Q: A tyrosine sits on a helix near the start of the target, large ribosomal subunit protein uL23 from a Planctomycetota bacterium. How does this nanobody meet it and its neighbours?

Target: MDPYQIVKRPLHTEKSVADRDQRHTYHFEVAPDASKEDIKKAIEKIFEVRVADVRTMSRHGKPRRSRMKLVHTSGWKKALVTLAEGDNIDLGY

Starting nanobody: QVQLVESGGGLVQAGASLRLSCAASGSTSGLIILRAGWYRQAPGKQRELVAAIDKRYGTTNYADSVKGRFTISRDRAKNMVYLQMNSLKPEDTAVYYCNFYILLFFEMYSSWGQGTQVTVSS

Here is the predicted structure of the unmutated complex.
């Protein structure tokens, strides 16, 4: 599977900044059908880092109006990716 | 979104060289190119990969038909990617497209240029 179809984007929240700074852990939106092993390999390939641990959680879709109906957007998966000591990911900030 | 601009195409004789360039334009502060590549499409054919370069080691991958003649390179400081095309052949005639996979403002996406024509006459 193409790594860029597995890893969708980094997440930027107060919690994600704290986890990065304190626990070497980066938050990503990932493909909902991606396994932890898929995510580990994709992150290592894209960012050229060593991954120590991956945790995932499924997220519920958001309600939206579409053509005058209330629908839910597709769900998504969040990954918490802990890097090996000495590695980091440059997010451009 | 970031726009890509190719340059350096043109009409040349067989055996000549051309250098293609691809630059990102727009709001590019903080832009990171995760992967870059050149693709080409000749009339009546599918778009094919010509050359790609990865971020970390500058690992390159080339189509068999261009190995030894074409070289992909990048200038990381300027966010530019180049394709040096030597010993051009008529079968290299195609529209050449650059493709970047980009991280910018916490967004990851693929971007394509509009293409530049390369024509090699015999």
């Amino acid at each position: 599977m193409d790594p860029y179809q597995i890893v969708k984007r980094p997440l930027h929240t107060e919690k994600s900044v704290a986890d990065r700074d304190q626990r070497h852990t980066y938050h990503f939106e990932v493909a909902p059908d991606a396994s932890k092993e898929d995510i580990k390999k994709a992150i290592e390939k894209i960012f050229e880092v060593r991954v120590a641990d991956v945790r995932t959680m499924s997220r519920h879709g958001k309600p939206r109006r579409s053509r005058m109906k209330l629908v839910h957007t597709s769900g998504w998966k969040k990954a918490l990716v802990t890097l090996a000591e000495g590695d980091n990911i440059d997010l451009g900030y | 979104q970031v726009q890509l601009v190719e340059s350096g195409g043109g009409l040349v004789q067989a055996g000549a060289s051309l250098r293609l360039s691809c630059a990102a334009s727009g709001s590019t502060s903080g832009l990171i190119i995760l992967r870059a590549g050149w693709y080409r499409q000749a009339p009546g054919k599918q778009r094919e990969l010509v050359a790609a370069i990865d971020k970390r080691y500058g690992t390159t991958n080339y189509a068999d038909s261009v190995k030894g003649r074409f070289t992909i390179s990048r200038d990381r400081a300027k966010n530019m990617v180049y394709l040096q095309m030597n010993s051009l052949k008529p079968e290299d005639t195609a529209v050449y497209y650059c493709n970047f996979y980009i991280l910018l403002f916490f967004e990851m996406y693929s971007s394509w240029g509009q293409g530049t024509q390369v024509t090699v006459s015999s």

A: The binder's L34, R35, Y101 and M108 gather around that tyrosine, target Y4. CDR3 also covers target P10 and L91, while CDR2 lies beside target K45 and E48. Numbering is sequential along each chain, not by an antibody scheme. All structures and binding outcomes here are computed, and none is measured.

Q: What happens with D54G+Y101F+F106M?

A: Predicted affinity is higher, and this variant becomes the current lead. In CDR2, G54 gives up a salt bridge to target K45, while nearby K55 gains a backbone hydrogen bond to target E48. In CDR3, F101 loses the hydrogen bond to target Y4's backbone but now lies against both Y4 and I46. M106 keeps target P10 and H12, releasing L91 and Y93. No single edit can take the credit.

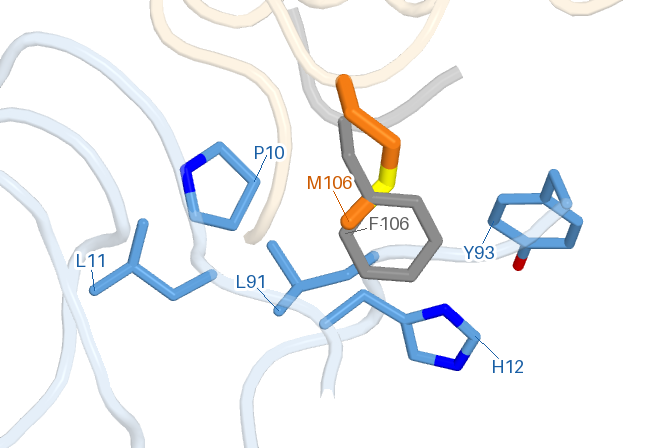
F106M beside target P10, H12, L91 and Y93, with the old side chain gray, the new one orange and target residues blue. Each close-up shows one of several predicted models, with close polar atoms joined by dashes; the description keeps to bonds found in a majority of the models.

Q: And G54Y on that lead?

A: It is predicted to weaken binding, so glycine stays. The ring reaches target K45 and E48, but binder K55 loses its bond to E48, and binder L34 and R35 lose contacts with the target's helices. The added bulk may push its neighbours out of place.

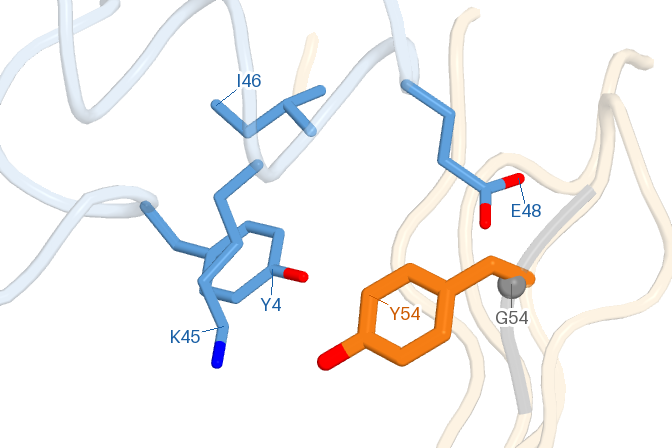
G54Y among target Y4, K45, I46 and E48.

Q: What about T59D, also in CDR2?

A: The modelled interface deteriorates sharply. Threonine hydrogen-bonds to target E48, whereas aspartate pairs with target K45, and the K55 bond to E48 disappears too. A negative charge beside that glutamate plausibly shifts the loop, and the new salt bridge does not compensate.

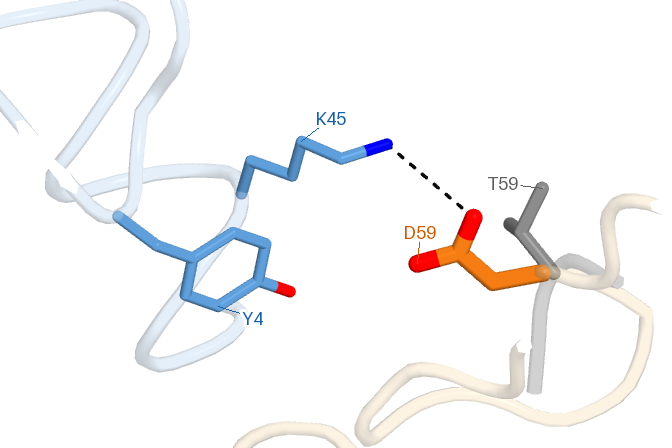
T59D near target Y4 and K45, with the old binder laid onto the new pose.

Q: How does G54N+T59K+E107R fare?

A: It is far inferior by the score, with no reliable placement on the target. The edits remove the threonine that bonds to target E48 and turn CDR3's salt-bridge partner for target R9 into a like charge. Either could matter, as could filling position 54.

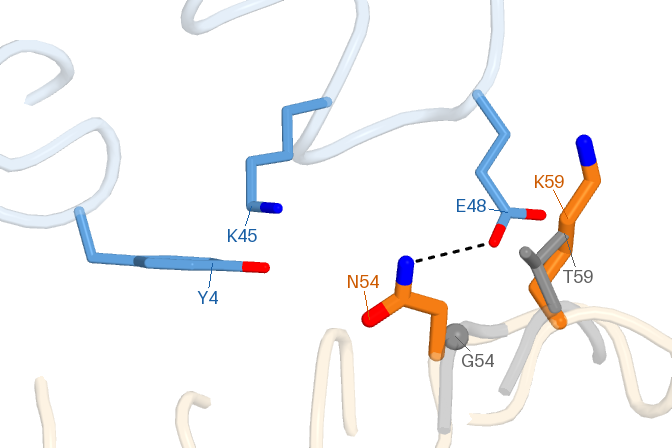
G54N and T59K near target Y4, K45 and E48.

Q: What does R35I+M108S do?

A: Predicted affinity is much lower, and the binding geometry becomes uncertain. In the lead, R35 of CDR1 hydrogen-bonds to target Y4, while M108 of CDR3 rests against target V7, K8, R9, P10 and F47. Small, polar serine probably cannot fill that space, though the pair does not isolate its effect.

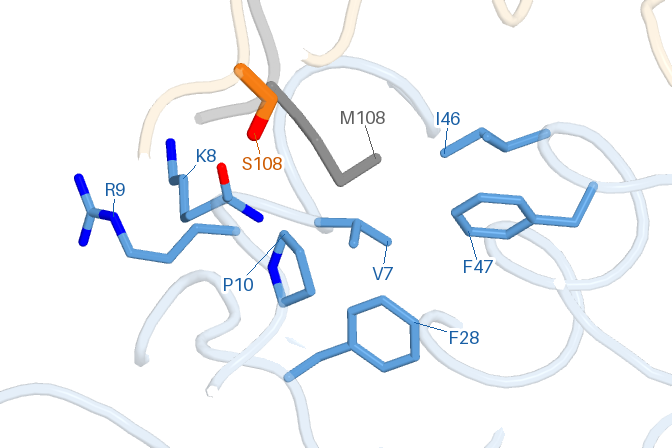
M108S near target V7, P10, F28 and F47, with the variant laid onto the earlier design's pose.

Q: And K55S+F101L+S110Q?

A: The variant is inferior by the score and is dropped. S55 keeps the backbone bond to target E48, L101 still meets target Y4 and I46, and Q110 grazes Y4. The losses lie elsewhere: binder E107's salt bridge to target R9 and binder M108's backbone bond to target K8. Binder R35 also ends up near the like-charged target K45.

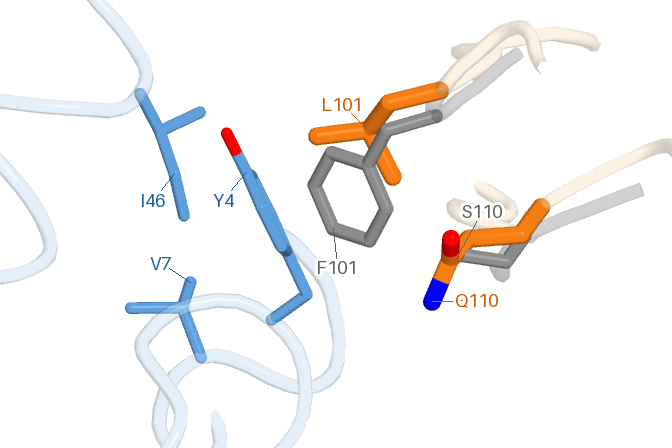
F101L and S110Q beside target Y4, V7 and I46.

Q: What comes of G54Y+F101Y+L103I?

A: The combination is predicted to weaken binding. Y54 again meets target K45 and E48, and Y101 loses target I46. In CDR3, I103 leaves target P10 and only brushes F47, D90 and L91. G54Y is unfavorable alone, so the other edits' share is unclear.

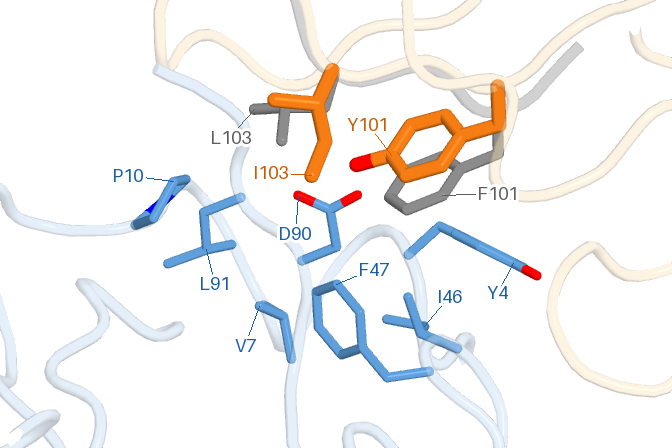
F101Y and L103I near target Y4, P10, I46, F47 and L91.

Q: What about L103F alone?

A: The modelled interface improves, making this the current lead. Phenylalanine keeps target P10 and L91 and extends to Y93, so a broad ring seems to suit this nonpolar patch. Binder R35 also gains target I46 and a hydrogen bond to target K45's backbone, although a few contacts elsewhere lapse.

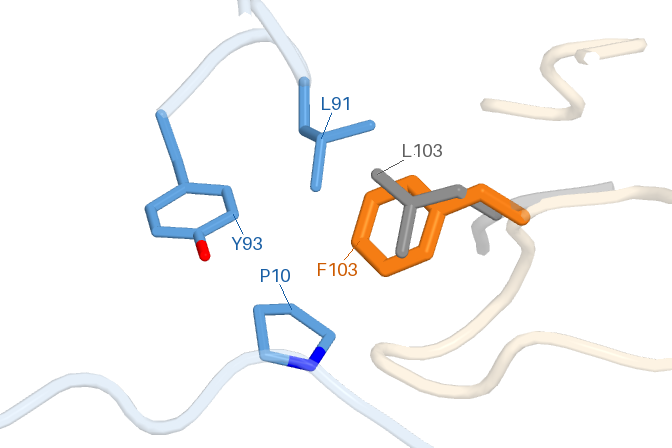
L103F beside target P10, L91 and Y93.

Q: How does Y57F+S110Q compare with that?

A: It is predicted to be advantageous, and both edits carry forward. In CDR2, F57 meets target E48 just as tyrosine does, backbone bond included, so the hydroxyl looks dispensable. At the end of CDR3, the longer Q110 settles against target Y4, which serine hardly reaches. That may explain the gain, but the edits are not separated.

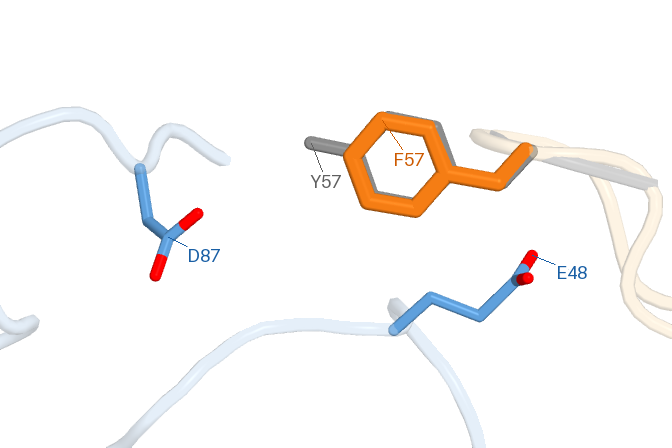
Y57F near target E48 and D87.

Q: And L34R, in CDR1?

A: This edit is predicted to be severely damaging, leaving no dependable model of the complex. Leucine sits against target I46 and F47, and burying a charge on that greasy surface is probably costly.

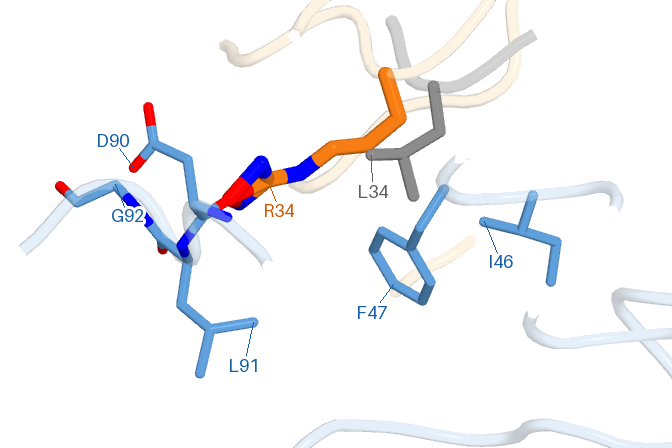
L34R near target I46, F47, D90 and L91.

Q: What happens with R35V?

A: It is predicted to be tolerated, scoring about the same, and the lead keeps arginine. Valine loses the hydrogen bonds to target Y4 and K45 but still touches Y4 and I46. Nonpolar contact appears sufficient here, which casts more suspicion on M108S in the earlier R35I+M108S.

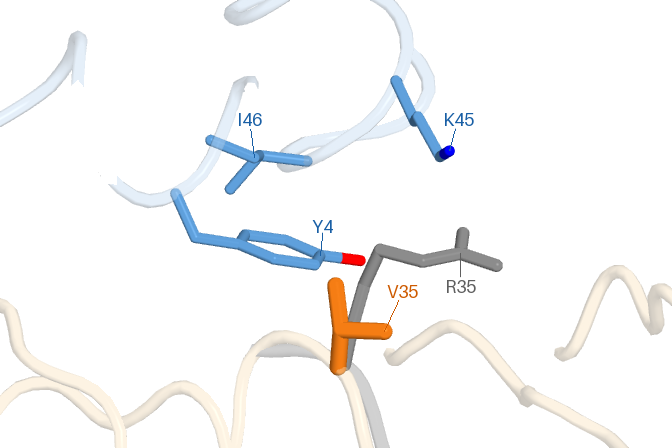
R35V beside target Y4, K45 and I46.

Q: What about R56D, in CDR2?

A: Predicted affinity is far lower, and no convincing pose emerges. Arginine forms a salt bridge with target D87, makes backbone hydrogen bonds with target E48 and lies along V49. Aspartate is shorter and would likely be repelled by both acids.

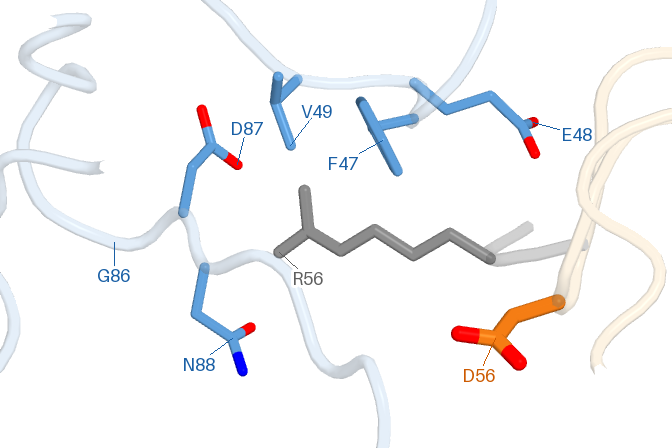
R56D near target E48, V49 and D87, with the variant laid onto the earlier design's pose.

Q: And G54F+L104G?

A: The pair is far inferior by the score, and its placement is unresolved. A ring at 54 may crowd the loop, as tyrosine seems to. L104 in CDR3 has no stable contact with the target, so any cost from glycine would be indirect.

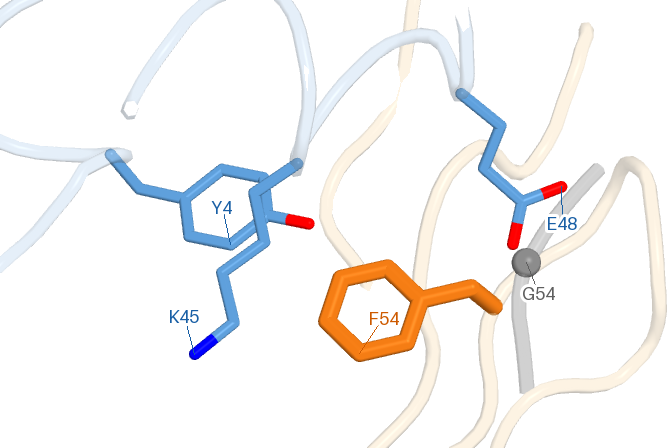
G54F near target Y4, K45 and E48.

Q: What does R35P do?

A: It is predicted to weaken binding greatly, with no trustworthy pose. Since valine is tolerated, losing arginine's bonds to target Y4 and K45 is unlikely to be the cause. Proline restricts the backbone and lacks an amide hydrogen, so it may distort the binder here.

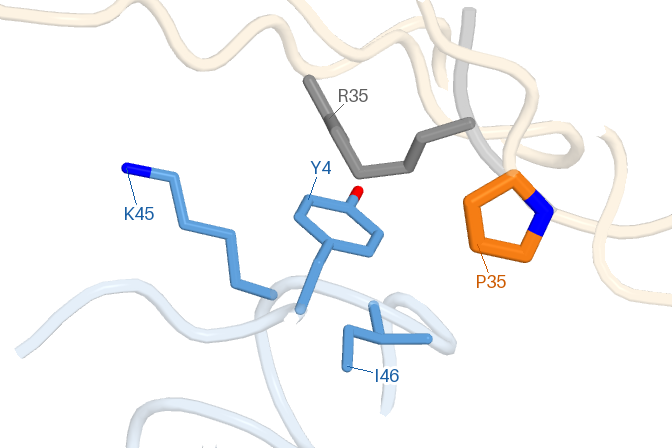
R35P beside target Y4, K45 and I46.

Q: How about R35V+L104G?

A: The modelled interface deteriorates. V35 again touches target Y4 and I46, and neither residue at 104 holds a contact. Yet binder R56 slips from target V49 and D87, and binder M108 trades target P10 for V7. With R35V neutral alone, L104G is implicated, perhaps through a looser CDR3.

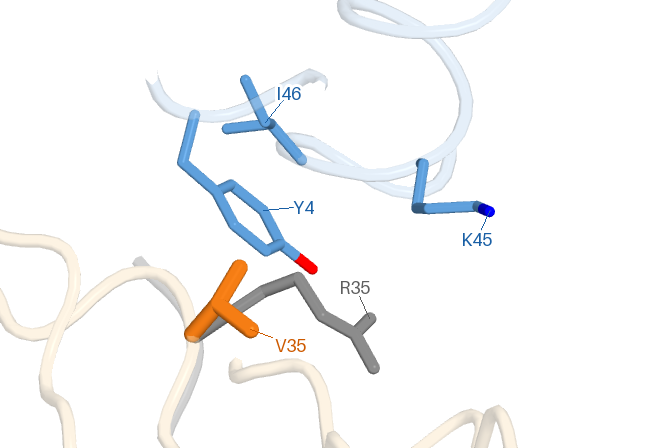
R35V near target Y4, K45 and I46.

Q: And G58D+M108F?

A: Predicted affinity is essentially unchanged, and the lead stands. In CDR2, D58 only skims target E48, as glycine does. F108 keeps methionine's contacts and adds target V7, K8, R9 and F28 to the surface it covers, while binder T59 loses its backbone bond to E48. Gains and losses may cancel.

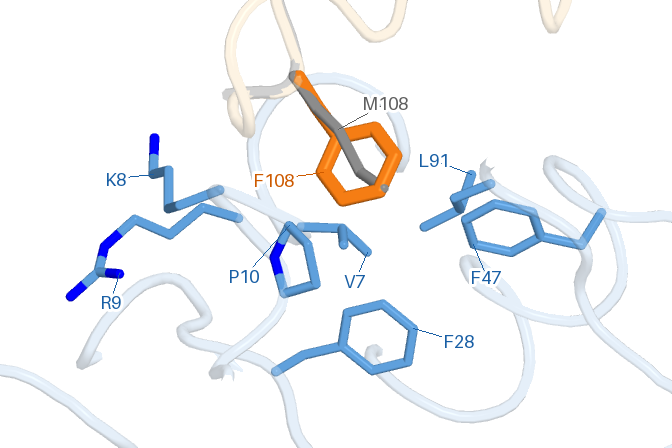
M108F among target V7, K8, R9, P10, F28, F47 and L91.

Q: Which design is best overall?

A: The one carrying D54G+Y57F+Y101F+L103F+F106M+S110Q. It is far superior to the start by the score, and its interface is modelled with confidence.

Final nanobody: QVQLVESGGGLVQAGASLRLSCAASGSTSGLIILRAGWYRQAPGKQRELVAAIGKRFGTTNYADSVKGRFTISRDRAKNMVYLQMNSLKPEDTAVYYCNFFIFLFMEMYQSWGQGTQVTVSS

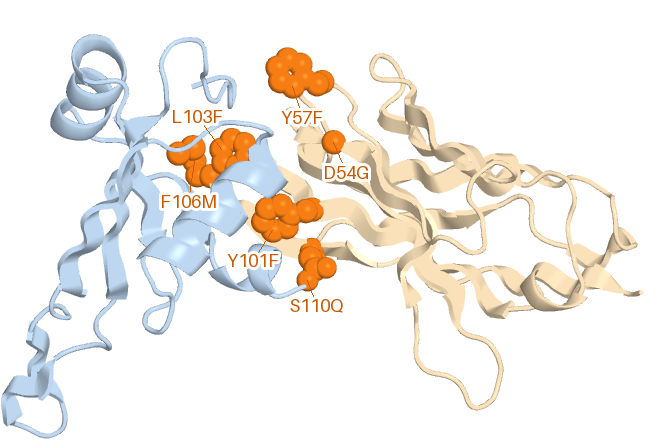
The final complex, with the target pale blue, the binder pale orange and side chains that differ from the start as orange spheres.

Q: What does this target want from a binder?

A: The predictions favor nonpolar cover over its hydrophobic surface: binder L34 on target I46 and F47, F101 on Y4 and I46, and F103 on P10 and L91. Binder position 108 seems to want a large hydrophobic side chain, methionine or possibly phenylalanine, with its backbone bonded to target K8. Binder position 35 accepts arginine or valine against target Y4, which Q110 also touches.

Around target E48 and D87, they favor backbone hydrogen bonds from CDR2, a positive R56, a neutral hydrogen-bonding T59 and glycine at 54. They argue against arginine at binder position 34, proline at 35, aromatic bulk at 54, aspartate at 56 or 59, and probably glycine at 104 or serine at 108.